The target was the formate dehydrogenase F4B subunit from Rhodobacterales.

Target sequence: MSLAAQNQEDRLLSLASDLVDRTPEPPSFLGAGIMAAAALDLAHDSRSFARKLEIAHALVLRECVTLAEDLGLIEIDDRQDRSQRLFFRLSDLGRSRVSACVTG

Starting nanobody (VHH), numbered sequentially along the chain: EVQLVESGGGLVQPGGSLRLSCAASDYSLLFFEMGWYRQAPGKGREFVAAISYNGKTNYADSVKGRFTISRDNSKNTVYLQMNSLRAEDTAVYYCAARQMSGDEYNYWGQGTQVTVSS

Predicted complex (target, then binder):
């Protein structure tokens, strides 16, 4: 892992930690990691996130669905049936939660 | 899909020490809360220790002050340092992983035997 990739991982983990610690009804740490990746422009789909962080893609998919459908923290823009790849972005609520961590 | 493998068990005298390890080879444990459970013959599986993503730890009362859970993300490994071992610590020790506090542990290792006997 390069120094640049490690610095990006550290930024992601710091934001993910803040999201879990400061959010009512918080996401899982994996869910917060997905949100942080979107916020930091590090990944915009489930397979890219899974590859970069070495997480099983099936776990990332389940977490994306939870974030979107149960928590309303991301929106799923597209789903490729063959690859089962989900493209995601922060919802308005998700952006608000990230903003609160950065400013507060 | 996450496969956990424990190691470090064995036979030790009362008052002795052992260090257990739990590693995953296929996938990162980075986003998991990790725990140790144990099961003595004829008894249910009982909680021993847990460590969250941010390093916060929690221990069963019976092991506080004697056992220490830690994690090394660079080695994708979680440890249980067991000091001042007693006969009642004899059990199979299991490593477990979950995504959130309050969730059931979804991934379990096969266990490692710890025997404390004079």
């Amino acid at each position: 892992m390069s120094l640049a990739a490690q610095n990006q991982e550290d930024r992601l983990l710091s934001l993910a930690s803040d999201l879990v610690d400061r959010t009512p009804e918080p996401p899982s740490f994996l869910g917060a990691g997905i949100m942080a990746a979107a916020a930091l422009d590090l990944a915009h789909d489930s397979r890219s996130f899974a590859r970069k962080l070495e997480i099983a893609h099936a776990l990332v998919l389940r977490e994306c669905v939870t974030l979107a459908e149960d928590l309303g923290l991301i929106e799923i823009d597209d789903r490729q049936d063959r690859s089962q790849r989900l493209f995601f972005r922060l919802s308005d609520l998700g952006r608000s939660r990230v903003s609160a961590c950065v400013t507060g | 899909e996450v496969q956990l493998v424990e190691s470090g068990g064995g036979l030790v005298q009362p008052g002795g020490s052992l260090r257990l390890s739990c590693a995953a080879s296929d996938y990162s444990l980075l986003f998991f809360e990790m725990g140790w459970y144990r099961q003595a013959p004829g008894k249910g599986r009982e909680f021993v220790a847990a460590i969250s993503y941010n390093g916060k730890t929690n221990y069963a009362d019976s092991v506080k002050g004697r056992f220490t859970i830690s994690r090394d993300n660079s080695k994708n490994t979680v440890y249980l340092q067991m000091n001042s071992l007693r006969a009642e610590d004899t059990a199979v020790y299991y490593c477990a992983a979950r995504q959130m506090s309050g969730d059931e542990y979804n991934y379990w290792g096969q266990g490692t035997q710890v025997t404390v006997s004079s």

All structures and outcomes here were computed rather than measured, with each effect judged by comparing the predicted interfaces of two designs.

The first variant swapped N to D at position 106, in CDR3. The starting design, which served as the reference, had no reliable placement on the target, so the asparagine had no contacts to assign. The swap was computed to be about neutral and was not kept. D106 found no consistent partner, which suggested that the added negative charge had little to act on in this design.

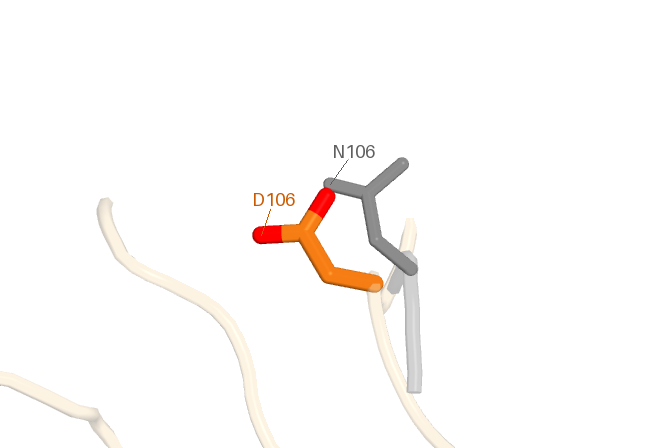
N to D at position 106, with the old side chain in gray and the new in orange; target residues, blue in the close-ups, are too distant to be drawn here. Here and below, any dashes link polar atoms that lie close in one sampled model; a bond that most other predictions lack is treated as absent in the text.

Also in CDR3 of the starting design, S to G at position 101 removed a small polar side chain whose contacts were equally undefined. This was computed to be unfavorable. The variant still could not be placed with confidence, so no contact explained the result, although glycine may have made the loop more flexible.

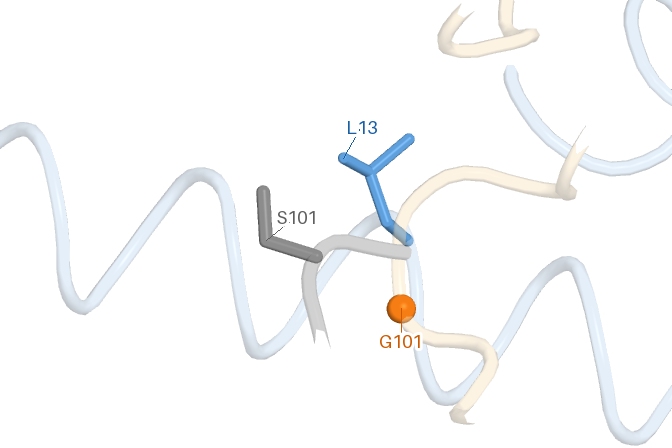
S to G at position 101, with the old binder laid onto the new pose and target L13 drawn.

The neighboring swap, M to S at position 100, replaced a long hydrophobic side chain, again without assignable contacts, with a short polar one. It was computed to be favorable, and the variant became the reference. The binder now took up a defined position, though S100 itself only grazed target S28. The benefit may therefore have come more from removing the bulk of methionine than from any contact made by serine.

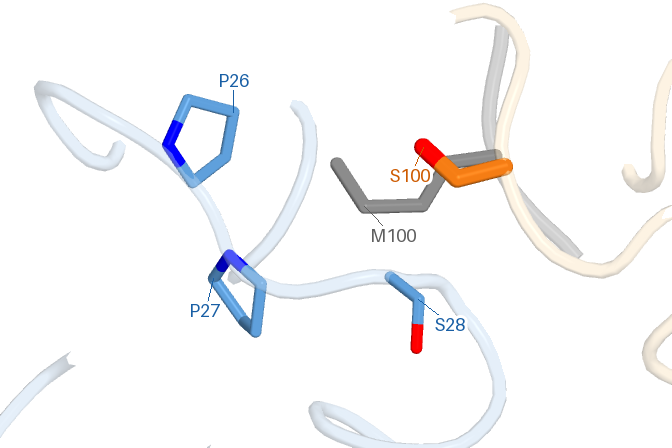
M to S at position 100, beside target P26, P27 and S28.

With S100 in place, the next variant swapped S to Y at position 28, in CDR1. The binder's serine had rested against E54 in a target loop, and the two backbones had shared a hydrogen bond. The computed effect was strongly unfavorable, and the binder lost its defined placement. Tyrosine can form the same backbone bond in principle, so the likely problem was fitting a large ring where the two chains ran so close together.

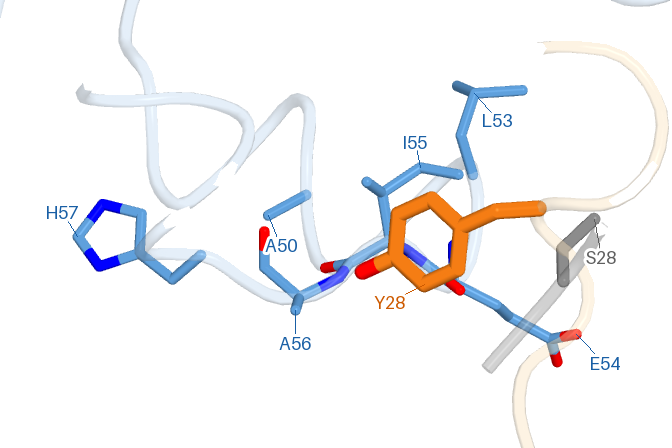
S to Y at position 28, with the variant laid onto the earlier design's pose near target L53, E54, I55, A56 and H57.

Y to D at position 27 changed the adjacent CDR1 residue, whose ring had lain against target I55 and A56. The swap was computed to be highly unfavorable. No dependable arrangement of the complex emerged. A short, charged aspartate was probably a poor cover for these nonpolar side chains, since it offers little surface and is costly to remove from water.

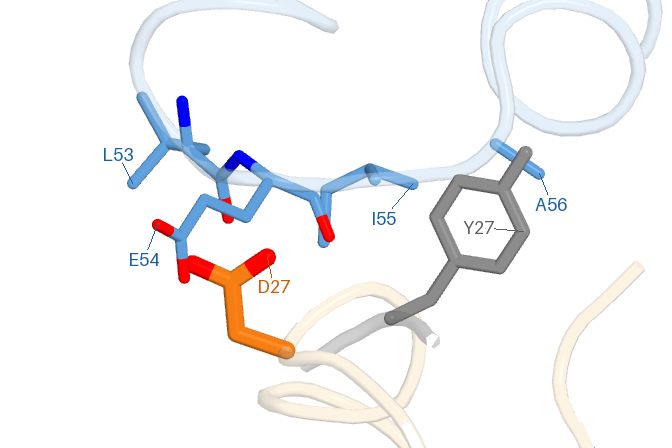
Y to D at position 27, with the variant laid onto the earlier design's pose beside target L53, E54, I55 and A56.

Further along CDR1, F to I at position 32 replaced a ring that had packed against L59 on a target helix. This was computed to be very unfavorable, and the model could no longer settle on a docking. Isoleucine is also hydrophobic, so the loss pointed to a need for the reach or flat shape of phenylalanine.

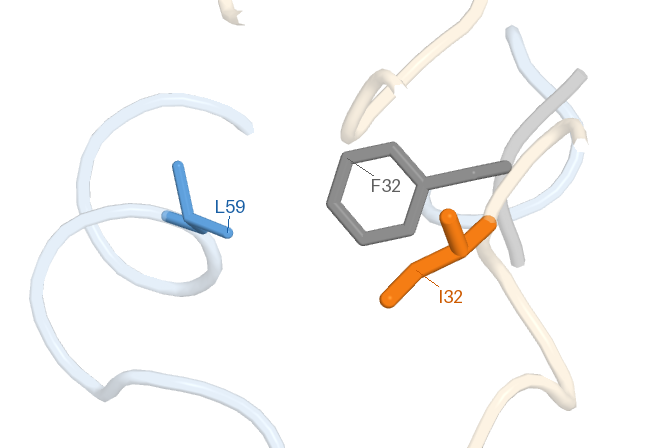
F to I at position 32, next to target L59.

The swap of F to V at position 31 altered a CDR1 residue that had sat among target L13, F29, L30, G33, F49, L53 and I55. The variant was computed to be unfavorable by a wide margin and had no reliable pose. Those target residues formed a hydrophobic pocket, and valine was probably too small to fill the space that the ring had occupied.

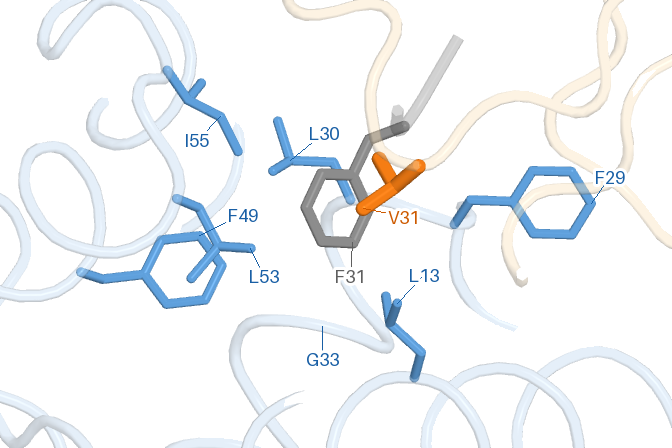
F to V at position 31, among target L13, F29, L30, G33, F49, L53 and I55.

F to Y at position 32 added a hydroxyl to the ring that had contacted target L59. The computed outcome was unfavorable, though less severe than with isoleucine. The placement of the binder again became uncertain. Keeping the ring may have preserved part of the fit, while the hydroxyl may have crowded the site or been buried without a partner.

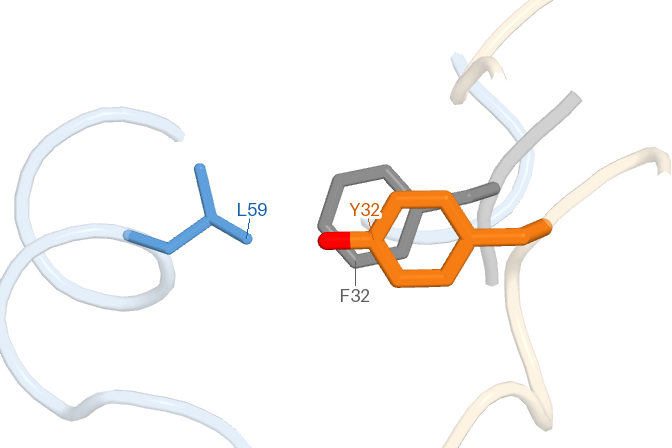
F to Y at position 32, with target L59.

Another variant, F to L at position 32, exchanged that same ring against target L59 for a branched aliphatic side chain. It was computed to be strongly unfavorable and gave no trustworthy docking. Leucine branches farther from the backbone than isoleucine, yet both caused large losses, so the missing aromatic ring was a likelier cause than the position of the branch.

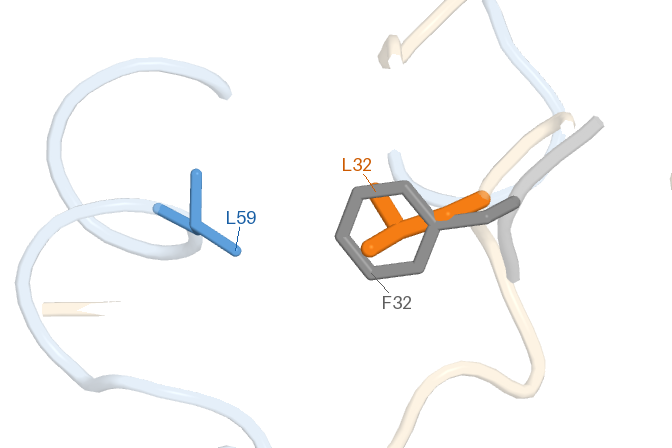
F to L at position 32, alongside target L59.

In CDR3, Q to R at position 99 replaced a glutamine that had only brushed target S28, F29, L30, L59 and E63. The swap was computed to be unfavorable, leaving the S100 design as the reference. The complex was too uncertain to reveal any new contacts. Arginine could in principle have paired with target E63, but its length may have crowded the site, and its charge may have been repelled by nearby target R62.

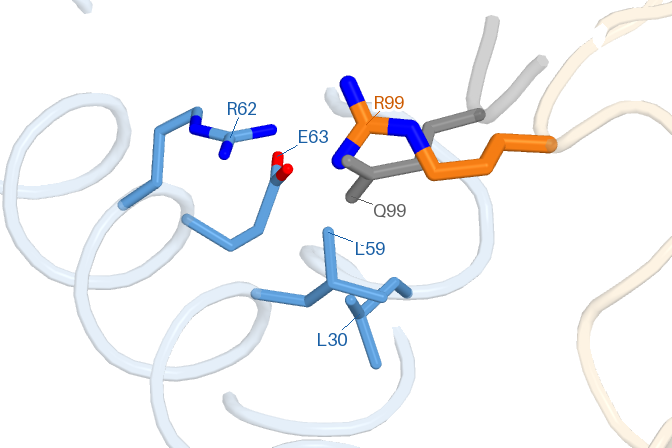
Q to R at position 99, near target L30, L59, R62 and E63.

N to D at position 106 was then made on the reference carrying S100, in which the asparagine had no lasting contact with the target. Here it was computed to be favorable, and it was carried forward. D106 formed a salt bridge with target R62. Elsewhere in CDR3, binder S100 gained a hydrogen bond to the backbone of target F29, and binder S101 settled against target S28. The same swap had been neutral in the starting design, which suggested that the charge helped only once the binder was positioned to bring it near R62.

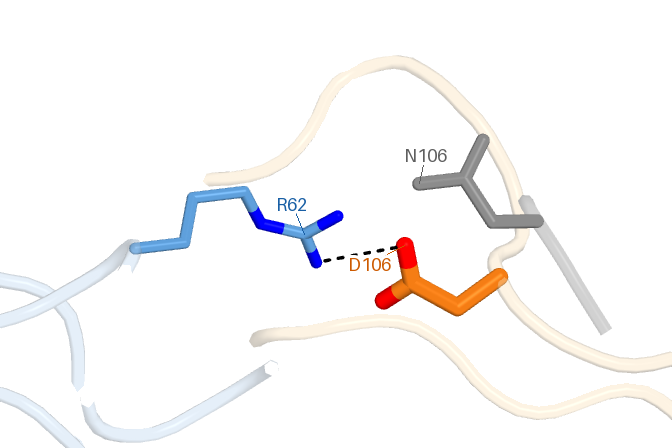
N to D at position 106, with target R62.

On the reference with S100 and D106, L to F at position 30 enlarged a CDR1 side chain that had leaned on target L13. The result was computed to be highly unfavorable, and the binder no longer held a clear position. The rigid ring may have been too wide for this spot, immediately beside binder F31.

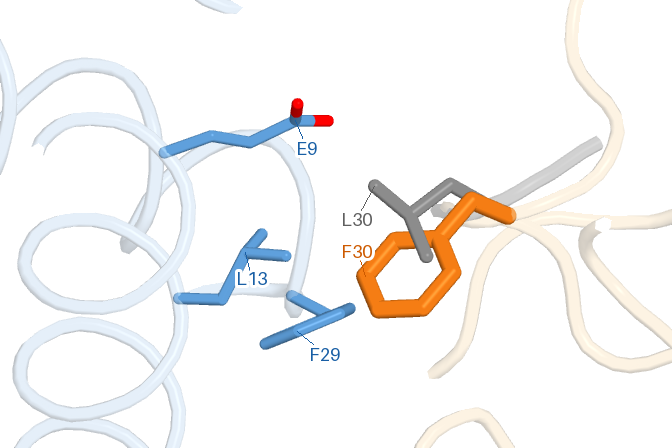
L to F at position 30 of the binder, near target E9, L13 and F29.

L to R at position 30 put a long, charged side chain in place of the same leucine against target L13. This variant was computed to be favorable and became the reference. R30 still packed against L13, so its contacts did not explain the gain. Unlike phenylalanine, arginine is slender and flexible, and it may have kept the nonpolar contact while turning its charge toward water or nearby target E9.

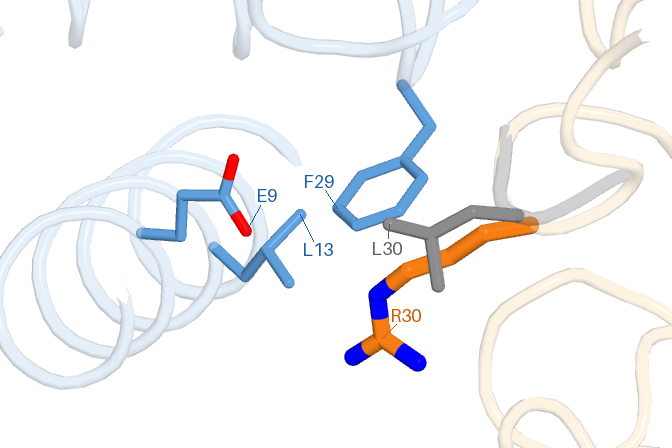
L to R at position 30 of the binder, near target E9, L13 and F29.

The reference now held R30, S100 and D106. In CDR2, N to T at position 54 changed a residue that had made glancing contact with target D21. The computed effect was unfavorable. T54 had no persistent contact with the target, perhaps because threonine is shorter, although losing so light a touch was at most a partial explanation.

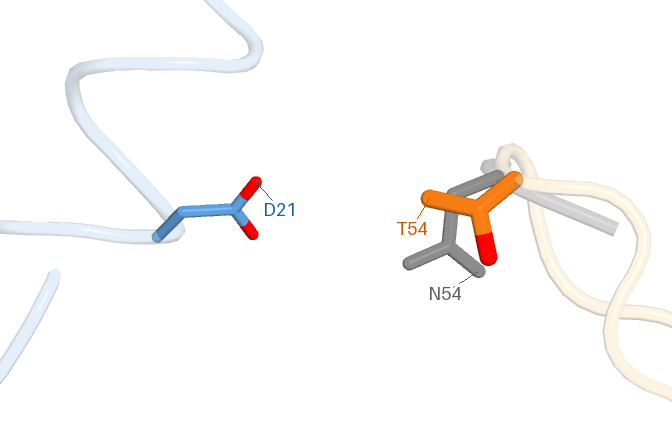
N to T at position 54, with target D21.

Y to V at position 107 replaced a CDR3 tyrosine that had skimmed target A56 and L59. It was computed to be very unfavorable. Valine made no steady contact, but the loss was larger than the faint contacts of tyrosine would have suggested. The ring may also have supported the shape of CDR3 or sheltered the nonpolar patch around target L59.

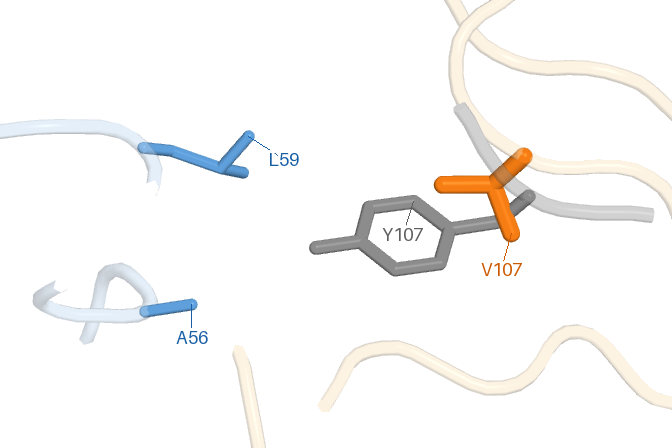
Y to V at position 107, beside target A56 and L59.

Q to V at position 99 removed a glutamine that, in this reference, had packed against target L30 and formed a hydrogen bond with target E63. The swap was computed to be strongly favorable, and the variant became the reference. V99 kept the contact with L30 but could not make the bond to E63. The hydrogen bond from binder S100 to the backbone of target F29 also disappeared, as did the packing of binder S101 against target S28, so the contacts alone did not account for the gain. A compact nonpolar residue may have suited target L30 better than the longer, polar glutamine or arginine, and its branching may have steadied the loop.

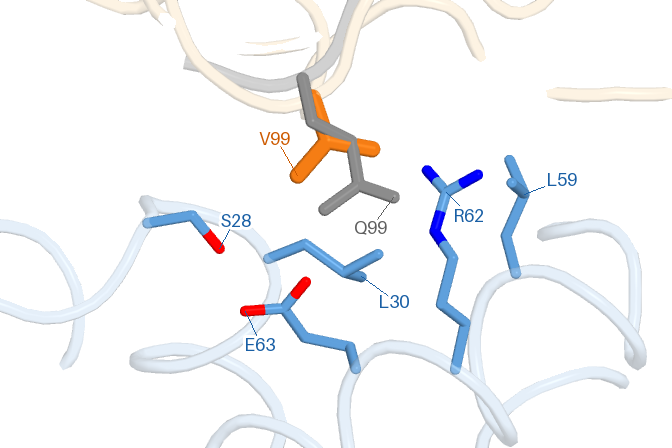
Q to V at position 99, among target S28, L30, L59, R62 and E63.

With V99 carried forward, Y to I at position 27 replaced the CDR1 ring that had covered target I55 and A56. This was computed to be unfavorable. I27 reached only I55, and a new contact between binder F32 and target I55 did not make up the difference. The loss was milder than with aspartate, albeit on a different reference, suggesting that nonpolar character met part of the need and the breadth of the ring met the rest.

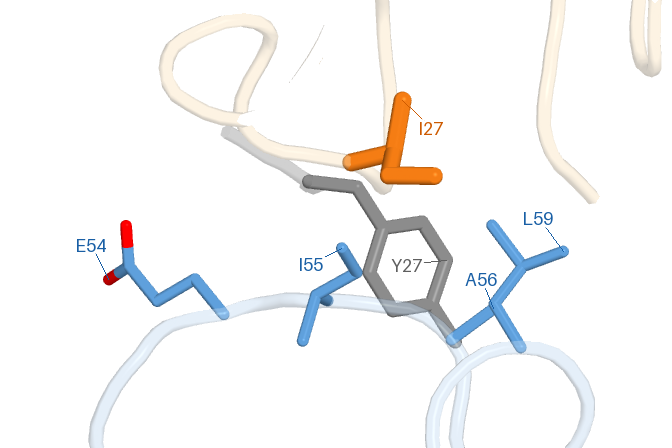
Y to I at position 27, near target E54, I55, A56 and L59.

In CDR2, Y to F at position 53 removed the hydroxyl from a ring that had rested on target V20 and F29. The variant was computed to be strongly unfavorable and was not kept. F53 retained both contacts and added others with target A16 and S17, so lost packing was not an evident cause. The hydroxyl may have helped orient the ring or suited the polar surroundings near target S17 and D21, but no specific hydrogen bond was identified.

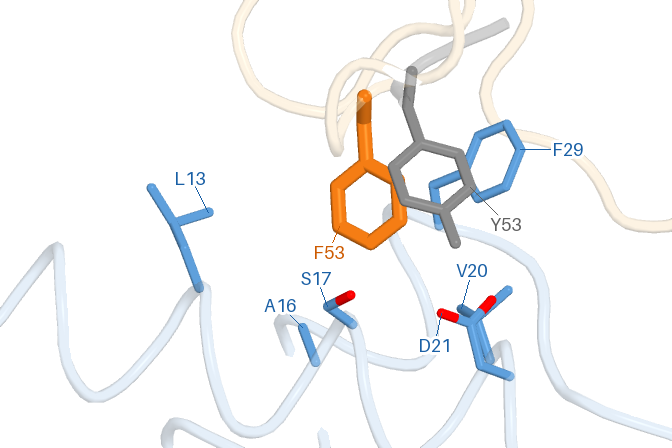
Y to F at position 53, among target L13, A16, S17, V20, D21 and F29.

The best design overall combined L to R at position 30, Q to V at position 99, M to S at position 100 and N to D at position 106. It was computed to be far more favorable than the start, and its interface was predicted with confidence. In that complex, binder R30 formed a salt bridge with target E9, which had not been seen when the arginine was introduced.

Best design: EVQLVESGGGLVQPGGSLRLSCAASDYSLRFFEMGWYRQAPGKGREFVAAISYNGKTNYADSVKGRFTISRDNSKNTVYLQMNSLRAEDTAVYYCAARVSSGDEYDYWGQGTQVTVSS

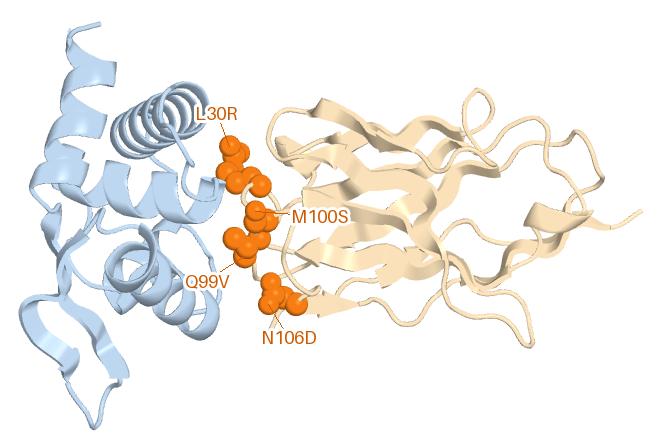
The whole final complex, with the target in pale blue, the binder in pale orange and the side chains that differ from the start as orange spheres.

Taken together, the predictions favored a binder that covered the target's hydrophobic surface with aromatic rings, chiefly from CDR1. Binder F31 sat among target L13, F29, L30, L53 and I55, binder Y27 covered target I55 and A56, and binder F32 met target L59. From the other loops, Y107 also lay against target L59, and Y53 against target V20 and F29. Smaller side chains were preferred between these rings: serine at position 28, where the backbone paired with target E54, valine at position 99 against target L30, and serine at position 100. Complementary charges completed the modelled interface, with R30 facing target E9 and D106 facing target R62, the latter helping only once the binder had a defined pose.

The predictions argued against trading the rings at binder positions 27, 31, 32 and 107 for smaller side chains, and against adding a ring at position 28 or 30. They also disfavored arginine at 99, threonine at 54 and, in the starting design, glycine at 101. Even phenylalanine and tyrosine were not interchangeable, since the predicted interface favored the hydroxyl at position 53 and the plain ring at position 32.